The target is a SinR-like protein from Pseudomonadota, and the sequence shown may be one domain of it. The binder is a nanobody, a single antibody domain that reaches its target mainly through three loops, CDR1 to CDR3. Every structure here is a computed model, and every verdict on binding comes from scoring those models, not from an experiment.

Target sequence: MATTANYFMVFIKRNTSATLEDVKEKMNQALDWYRVQETLWIVYSTSDAEKLYARLSPLVKDEGSLFICKLDVNARQGWMGKDFWSWLRREDPKSQDKQ

Starting nanobody: QVQLQESGGGLVQAGGSLRLSCKASGIILSLYITTWYRQAPGKERELVALIAPRGGILTVDSVKGRFTISRDNVQNTVYLEMNNLKPEDTAVYYCNARRAGNVDGYWGQGTQVTVSS

This is the structural model for those sequences.
Amino acid sequence: MATTANYFMVFIKRNTSATLEDVKEKMNQALDWYRVQETLWIVYSTSDAEKLYARLSPLVKDEGSLFICKLDVNARQGWMGKDFWSWLRREDPKSQDKQ
Amino acid sequence: QVQLQESGGGLVQAGGSLRLSCKASGIILSLYITTWYRQAPGKERELVALIAPRGGILTVDSVKGRFTISRDNVQNTVYLEMNNLKPEDTAVYYCNARRAGNVDGYWGQGTQVTVSS
């Protein structure tokens, strides 16, 4: 069934035994993602937070942390690099070039 | 030497069907987010459908139920099957391939689809 895609903030501190590639393999099951920094990702997905949690939780259950929150990307403001804004606005005509 | 080559466009009567192809060389499309866009004269380019590396699919509401995106990993080709075409589907259709987490990607040159009433 076709569903709505949403943006999610994903805070993930992985188990020591889990690699970055383990996380990317899970993230690649979504439509897209952007790694903002070490533990903070934005994920574009047709899954809800519960499914995303189930997908990622094996990577954090021993000693990590996982928090997922749906974002209202249309209510946004910030100071970020050009690549972040280009990535976020690829489907949103309201976005403006900072340059 | 990355190339995306669209094909399958043309002139078709309303209600008809076309299948667009985006064949890639120099990259493996199953590692990329592949997106069909379209641009009608005087309008902004708009996303039509995308297929992610692990097969996640998004299709916009205006074409949902009529257009289907798919990927053939053996042929390294992404398709857009377009059914029940309407004059408002008239546009140049573009294929784009991009890695997840990246902004930059590759574009094809486009293929014209014209739907007559």

Residues are numbered sequentially along each chain shown. The site centers on a target strand that includes Leu31, Asp32 and Trp33, with Tyr44 on another strand. Asn28, Gln29 and Trp87 lie on helices beside it, and Ala5 and Arg90 sit in loops. It is a mixed surface, part greasy and part charged.

In the starting nanobody, CDR1 offers Ile33 to Asp32. From CDR2, Leu50, Ala52 and Leu58 cover Leu31, while Arg54 pairs with Glu25. From CDR3, Arg98 forms a salt bridge with Asp32, Ala100 rests against Trp33, Gly101 bonds to the strand through its backbone, and Val103 meets Asp83 and Trp87. This nanobody is the first reference.

## Lysine at position 98

What's the predicted effect of lysine in place of Arg98 on binding to the target? Negative, and by a wide margin. In the reference, Arg98 pairs with the target's Asp32 despite sitting near the like-charged Arg90. The mutant gives no reliable pose, so its contacts can't be read. Lysine keeps the positive charge, which suggests that charge alone is not enough here. The reference stays.

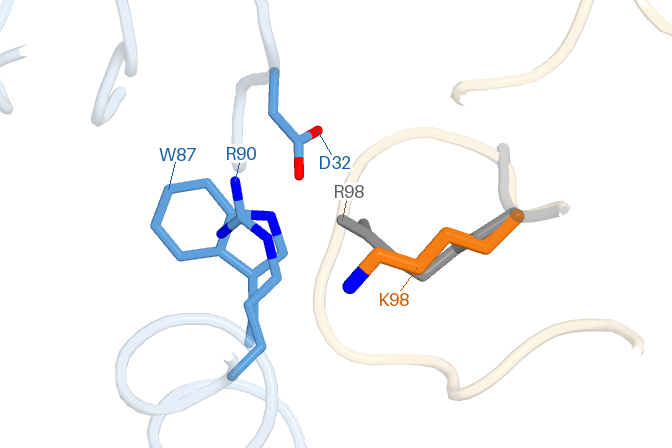
Lysine in place of Arg98, laid onto the reference pose near the target's Asp32, Trp87 and Arg90, with the old side chain gray, the new one orange and target residues blue. Only one of the repeated predictions is pictured each time, with dashes for its possible hydrogen bonds; the text counts only contacts that most of the models share.

## Leucine at 57, asparagine at 58

If we make two CDR2 substitutions, leucine in place of Ile57 and asparagine in place of Leu58, do we lose predicted affinity? Yes, it falls a long way. Ile57 only grazes Leu31 and Thr46, but Leu58 nestles against Ala5, Leu31 and Tyr44. Polar asparagine probably suits that greasy patch poorly, though the pair is not tested separately and the mutant's pose is unreliable. The reference is unchanged.

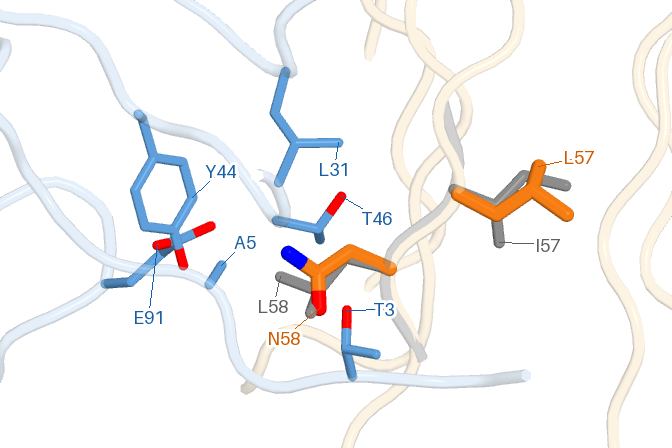
Leucine in place of Ile57 and asparagine in place of Leu58, laid onto the reference pose near the target's Ala5, Leu31, Tyr44 and Thr46.

## Threonine at 33, phenylalanine at 50, asparagine at 98

Would a mutant with threonine in place of Ile33, phenylalanine in place of Leu50 and asparagine in place of Arg98 be predicted to bind better or worse than the reference? Much worse. Ile33 covers Asp32, Leu50 covers Leu31, and Arg98 holds the salt bridge to Asp32. Uncharged asparagine cannot form that bridge, a likely contributor, but three changes at once and an untrustworthy pose leave the blame shared. The reference stands.

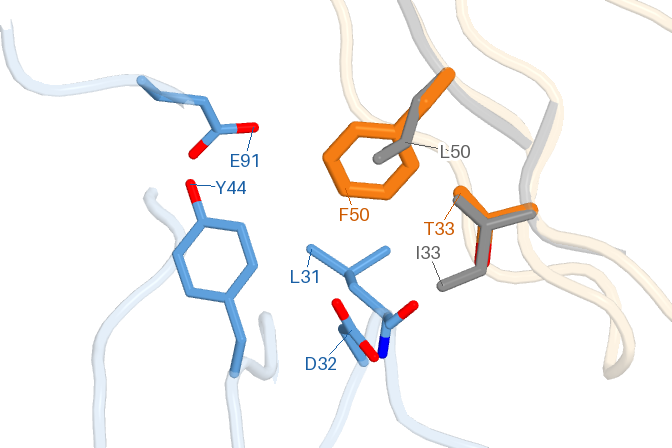
Threonine in place of Ile33, phenylalanine in place of Leu50 and asparagine in place of Arg98, laid onto the reference pose near the target's Leu31, Asp32, Tyr44 and Glu91.

## Aspartate at position 56

For binding to the target, is the mutant with aspartate in place of Gly56 a predicted upgrade or a downgrade? A downgrade. Gly56, in CDR2, lightly touches Leu31; Asp56 touches Leu31 and Gln29 just as lightly. Elsewhere the model even gains a salt bridge from Arg98 to Glu91 and a hydrogen bond from the backbone of Val103 to Arg90, so the contacts don't explain the drop. One possibility is that the new negative charge finds no partner. The reference is kept.

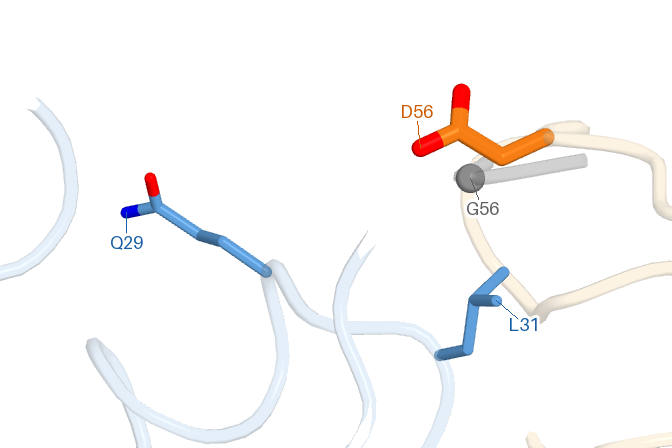
Aspartate in place of Gly56, near the target's Gln29 and Leu31.

## Arginine at position 102

Would arginine in place of Asn102 be considered an affinity-maturing change? No, predicted affinity stays about flat. Asn102 sits in CDR3 and makes only slight contact with Trp87, and Arg102 does the same. A long, charged side chain that finds no new partner plausibly changes little. The substitution is not carried forward.

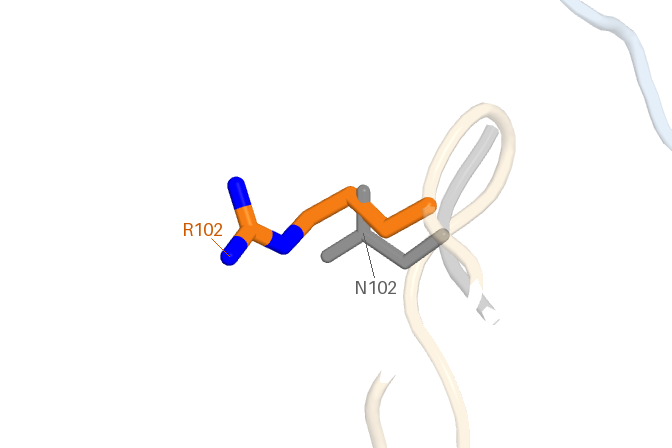
Arginine in place of Asn102, with no target residue close enough to be drawn.

## Histidine at position 98

If we introduced histidine in place of Arg98, should we expect the binder to improve? No, the model expects a steep decline. The salt bridge between Arg98 and the target's Asp32 is again at stake, and again the mutant yields no dependable pose. Histidine is smaller than arginine and often uncharged near neutral pH, so it is probably a weaker partner for Asp32. The reference remains.

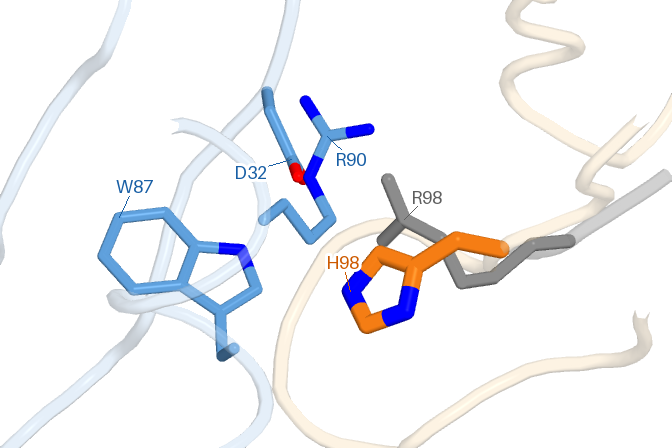
Histidine in place of Arg98, near the target's Asp32, Trp87 and Arg90.

## Tyrosine at 52, leucine at 57

What's the predicted effect of tyrosine in place of Ala52, together with leucine in place of Ile57, on binding to the target? Negative. Tyr52 lies against Leu31 and Tyr44 and adds a hydrogen bond to Glu91, while Leu57 loses its faint touch. The whole pose shifts, though: Leu50 comes away from Leu31, and Leu58 from both Ala5 and Leu31. The bulk of tyrosine may be what displaces those leucines, but the pair is not separated. The reference holds.

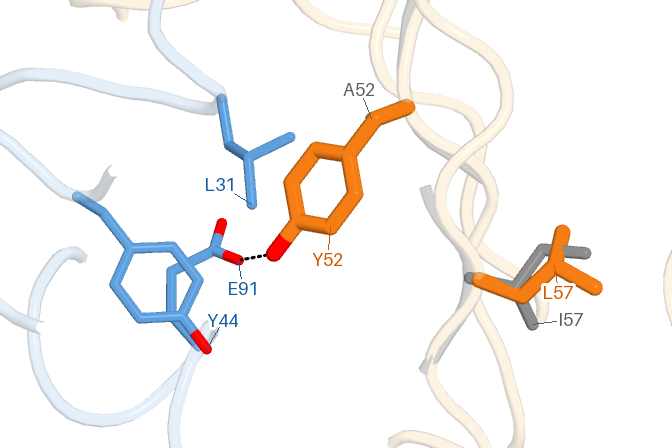
Tyrosine in place of Ala52 and leucine in place of Ile57, with the old binder laid onto the new pose near the target's Leu31, Tyr44 and Glu91.

## Asparagine at 54, glycine at 100

If we make asparagine in place of Arg54 and glycine in place of Ala100, do we lose predicted affinity? Yes, a great deal. Arg54 pairs with Glu25 and lies along Asn28 and Gln29, while Ala100 rests on Trp33. Asparagine has no charge to offer Glu25 and glycine no side chain to offer Trp33, so either loss could matter. With no trustworthy pose, the two can't be told apart. The reference stays in place.

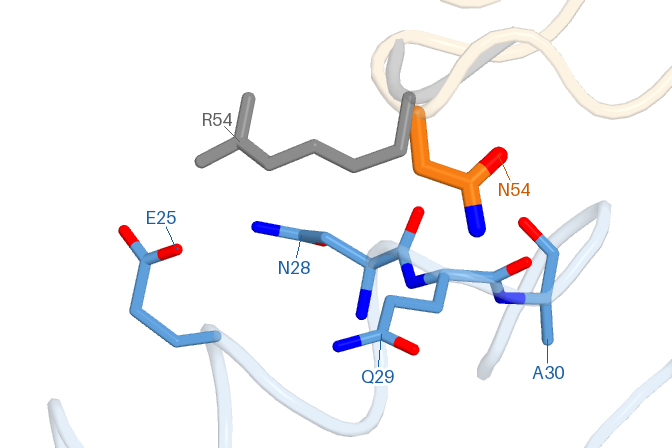
Asparagine in place of Arg54, laid onto the reference pose near the target's Glu25, Asn28, Gln29 and Ala30.

## Leucine at position 52

Would the mutant with leucine in place of Ala52 be predicted to bind the target better or worse than the reference? Far worse. Ala52 is a small residue resting on Leu31. Leucine is just as greasy but larger, so the likeliest problem is size, not polarity. The model finds no firm pose that would show where the clash lies. The reference is unchanged.

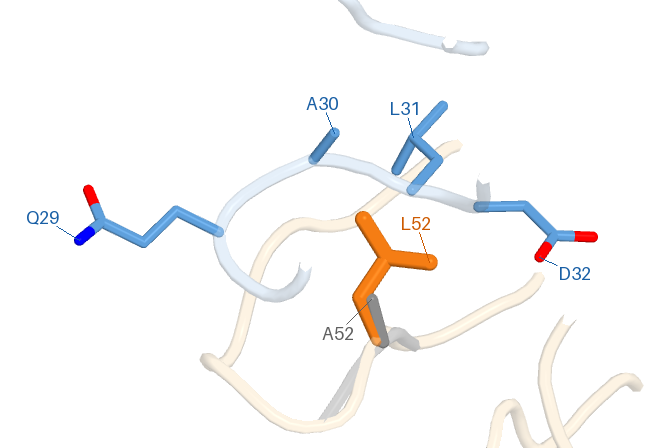
Leucine in place of Ala52, laid onto the reference pose near the target's Gln29, Ala30, Leu31 and Asp32.

## Phenylalanine at 33, tyrosine at 50, leucine at 54

For binding to the target, is the mutant with phenylalanine in place of Ile33, tyrosine in place of Leu50 and leucine in place of Arg54 a predicted upgrade or a downgrade? A severe downgrade. The first two positions cover Asp32 and Leu31, and the third holds the salt bridge to Glu25. Two aromatic rings replace more compact side chains, which may crowd the site, but no single change can be blamed and the pose is uncertain. The reference stands.

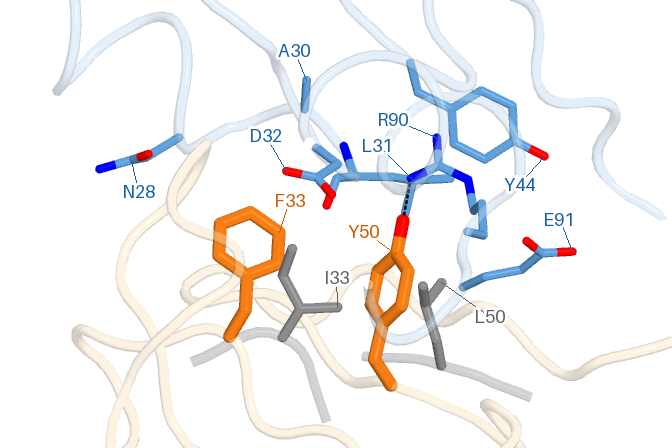
Phenylalanine in place of Ile33, tyrosine in place of Leu50 and leucine in place of Arg54, near the target's Asn28, Leu31, Asp32 and Tyr44.

## Lysine at position 54

Would lysine in place of Arg54 be considered an affinity-maturing change? No, predicted affinity is about the same. Lys54 keeps the salt bridge with Glu25 and still lies against Asn28 and Gln29. A positive charge of similar reach seems to serve equally well here. The substitution is not adopted on its own.

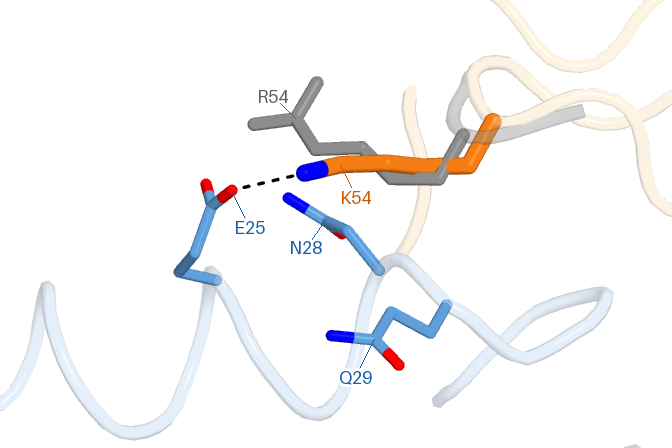
Lysine in place of Arg54, near the target's Glu25, Asn28 and Gln29.

## Phenylalanine at 33 and 58, glycine at 102

If we introduced phenylalanine in place of both Ile33 and Leu58, with glycine in place of Asn102, should we expect the binder to improve? No, a sharp decline is predicted. Leu58 fills the space between Ala5, Leu31 and Tyr44, and Ile33 sits over Asp32, whereas Asn102 contributes little. The larger rings may not fit where the aliphatic side chains did. That remains a guess, as the changes come together and the pose is unreliable. The reference is kept.

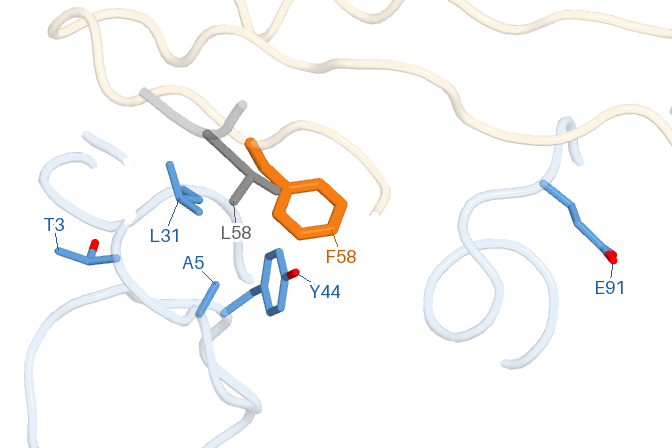
Phenylalanine in place of Leu58, near the target's Ala5, Leu31, Tyr44 and Glu91.

## Lysine at 54, alanine at 56

What's the predicted effect of lysine in place of Arg54 plus alanine in place of Gly56 on binding to the target? Positive. Lys54 repeats the contacts of Arg54, and Ala56 adds light touches to Gln29 and Ala30 beside the one to Leu31. Since lysine alone changes little, the small, greasy methyl of alanine may be what helps, perhaps only alongside lysine. Both substitutions are carried forward in the new reference.

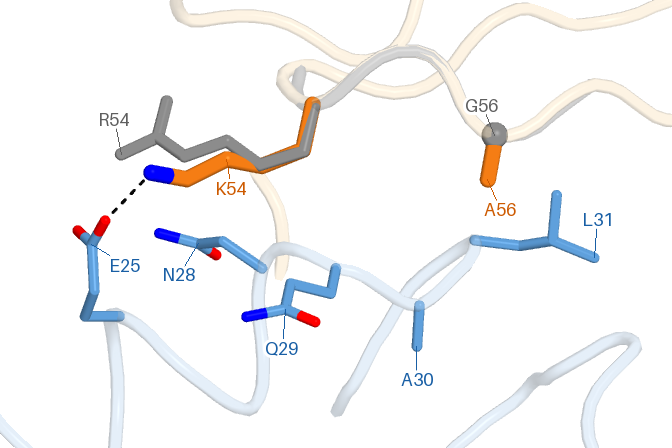
Lysine in place of Arg54 and alanine in place of Gly56, near the target's Glu25, Asn28, Gln29 and Leu31.

## Isoleucine at 56, asparagine at 101

If we make isoleucine in place of Ala56 and asparagine in place of Gly101, do we lose predicted affinity? Yes, it falls. Ile56 presses more fully on Leu31, and Asn101 gains contact with Trp33 and a side-chain hydrogen bond to the backbone of Arg35. Yet the backbone hydrogen bond from position 101 to Asp32 disappears, and that loss may outweigh the gains. The two changes are not separated, and the reference stays.

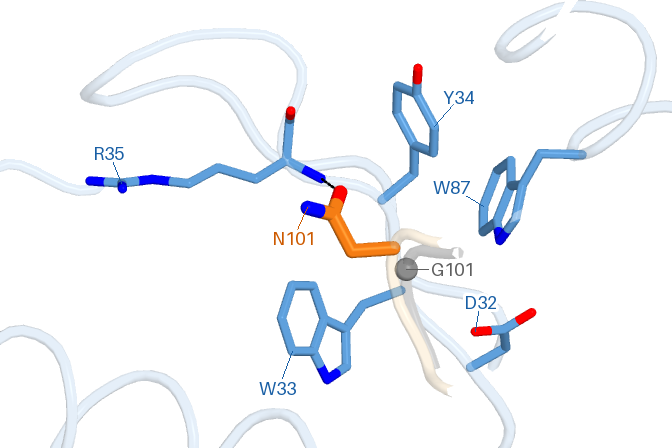
Asparagine in place of Gly101, near the target's Asp32, Trp33, Tyr34 and Arg35.

## Glutamate at 33, glycine at 52, lysine at 103

Would the mutant with glutamate in place of Ile33, glycine in place of Ala52 and lysine in place of Val103 be predicted to bind better or worse than the reference? Far worse. Ile33 covers Asp32, Ala52 touches Leu31, and Val103 meets Asp83, Ser86 and Trp87. Glutamate would put a negative charge beside the negative Asp32, a plausible source of trouble. With three changes and no settled pose, it is only one suspect. The reference holds.

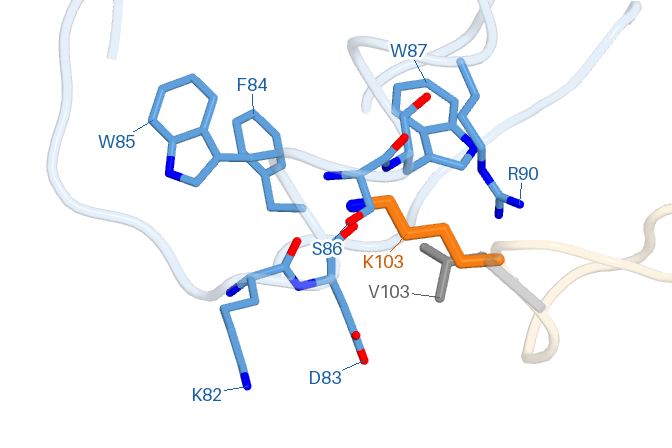
Lysine in place of Val103, laid onto the reference pose near the target's Asp83, Ser86, Trp87 and Arg90.

## Isoleucine at position 53

For binding to the target, is the mutant with isoleucine in place of Pro53 a predicted upgrade or a downgrade? An upgrade. Pro53, in CDR2, has no lasting contact with the target. Ile53 lies against Asn28, and neighboring Lys54 gains a backbone-to-backbone hydrogen bond with the same residue. A flexible side chain in place of proline's ring probably lets this stretch sit closer. Ile53 joins the reference.

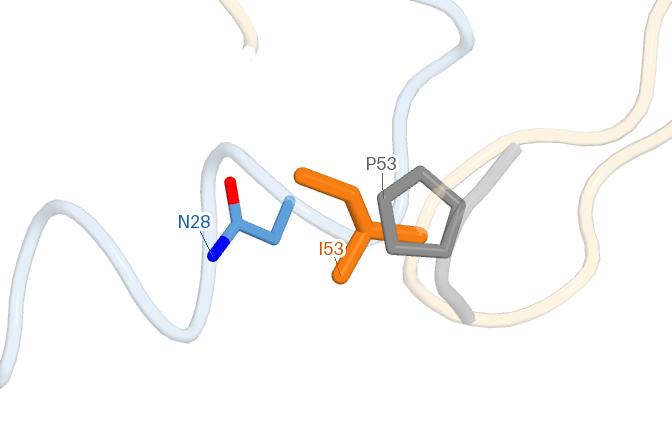
Isoleucine in place of Pro53, near the target's Asn28.

## Valine at 52, alanine at 54

Would valine in place of Ala52, combined with alanine in place of Lys54, be considered an affinity-maturing change? No, it is predicted to erode affinity severely. Val52 still rests on Leu31, but Ala54 touches only Gln29, giving up the salt bridge with Glu25 and both contacts with Asn28. Leu58 also leaves Tyr44. Valine's extra bulk at 52 may disturb the fit, though the pair can't be untangled. The reference stays.

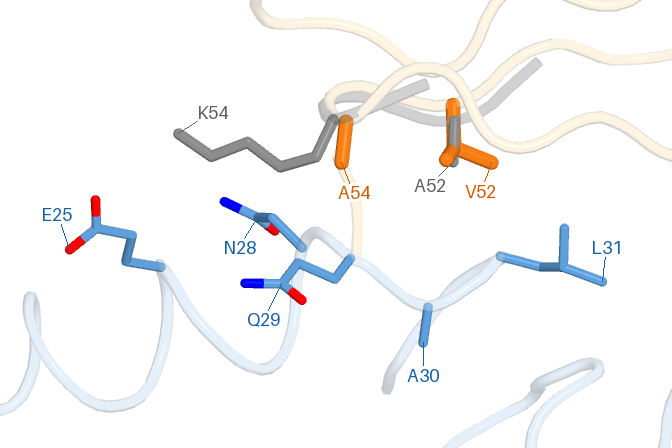
Valine in place of Ala52 and alanine in place of Lys54, near the target's Glu25, Asn28, Gln29 and Leu31.

## Glycine at 54, threonine at 57, proline at 100

If we introduced glycine in place of Lys54, threonine in place of Ile57 and proline in place of Ala100, should we expect the binder to improve? Yes, improvement is predicted. Gly54 gives up the salt bridge with Glu25 but keeps the backbone bond to Asn28. Thr57 touches Leu31 and Thr46 as lightly as before, Pro100 still rests on Trp33, and Val103 loses Asp83. The contacts don't explain the gain; proline's rigidity may steady CDR3, but no change is isolated. All three are carried forward.

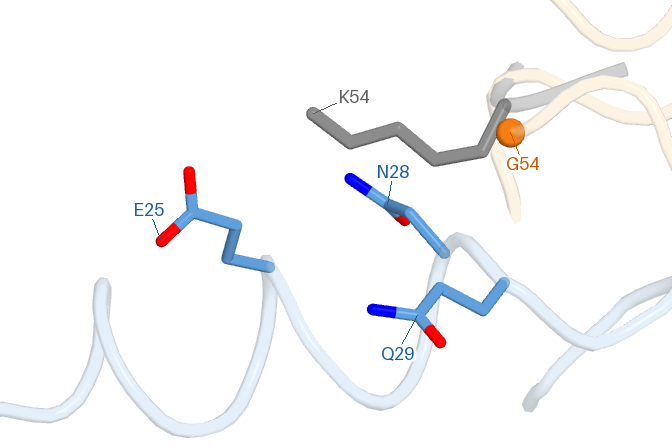
Glycine in place of Lys54, near the target's Glu25, Asn28 and Gln29.

## The best design

This last mutant is the overall best, predicted to bind far better than the starting nanobody. It differs from the start by Ile53, Gly54, Ala56, Thr57 and Pro100.

Final nanobody: QVQLQESGGGLVQAGGSLRLSCKASGIILSLYITTWYRQAPGKERELVALIAIGGATLTVDSVKGRFTISRDNVQNTVYLEMNNLKPEDTAVYYCNARRPGNVDGYWGQGTQVTVSS

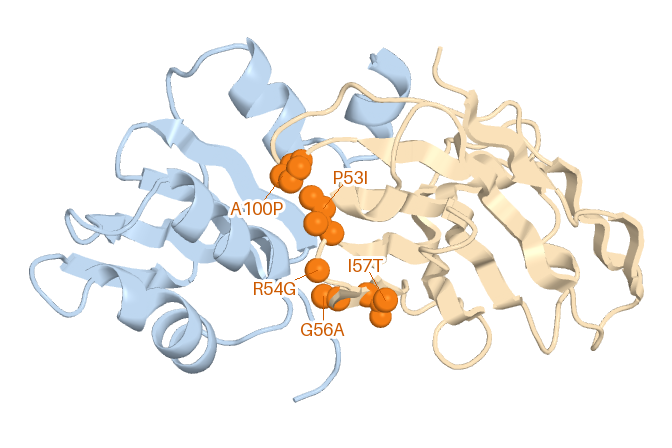
The whole final complex, with the target pale blue, the binder pale orange and the side chains that differ from the start shown as orange spheres.

## What this target wants from a binder

The predictions favor a binder that keeps arginine at 98 facing the target's Asp32. Lysine and histidine each fail there alone, and asparagine fails in company. At 52 they favor alanine: leucine fails alone, and tyrosine, valine and glycine all appear in losing combinations.

Around Leu31, the best design keeps compact, greasy side chains at 50 and 58, with Ile33 over Asp32. Polar, charged or aromatic replacements at these positions all sit in losing sets, so the case for each is suggestive, not proven. The same caution applies to keeping Gly101, which bonds to Asp32 and Trp33 through its backbone, and Val103 beside Trp87.

The edge near Asn28 rewards change. Isoleucine at 53 helps by itself. Alanine at 56 arrives in a winning pair, while aspartate there hurts alone. Position 54 depends on context: arginine and lysine are interchangeable, yet glycine appears in the best design, so the salt bridge to Glu25 seems dispensable there. Proline at 100 and threonine at 57 are supported only as part of that same set. Position 102 tolerates arginine but gains nothing from it.

What to avoid, on these predictions, is extra bulk at 52, any swap of Arg98, and an added negative charge at 56.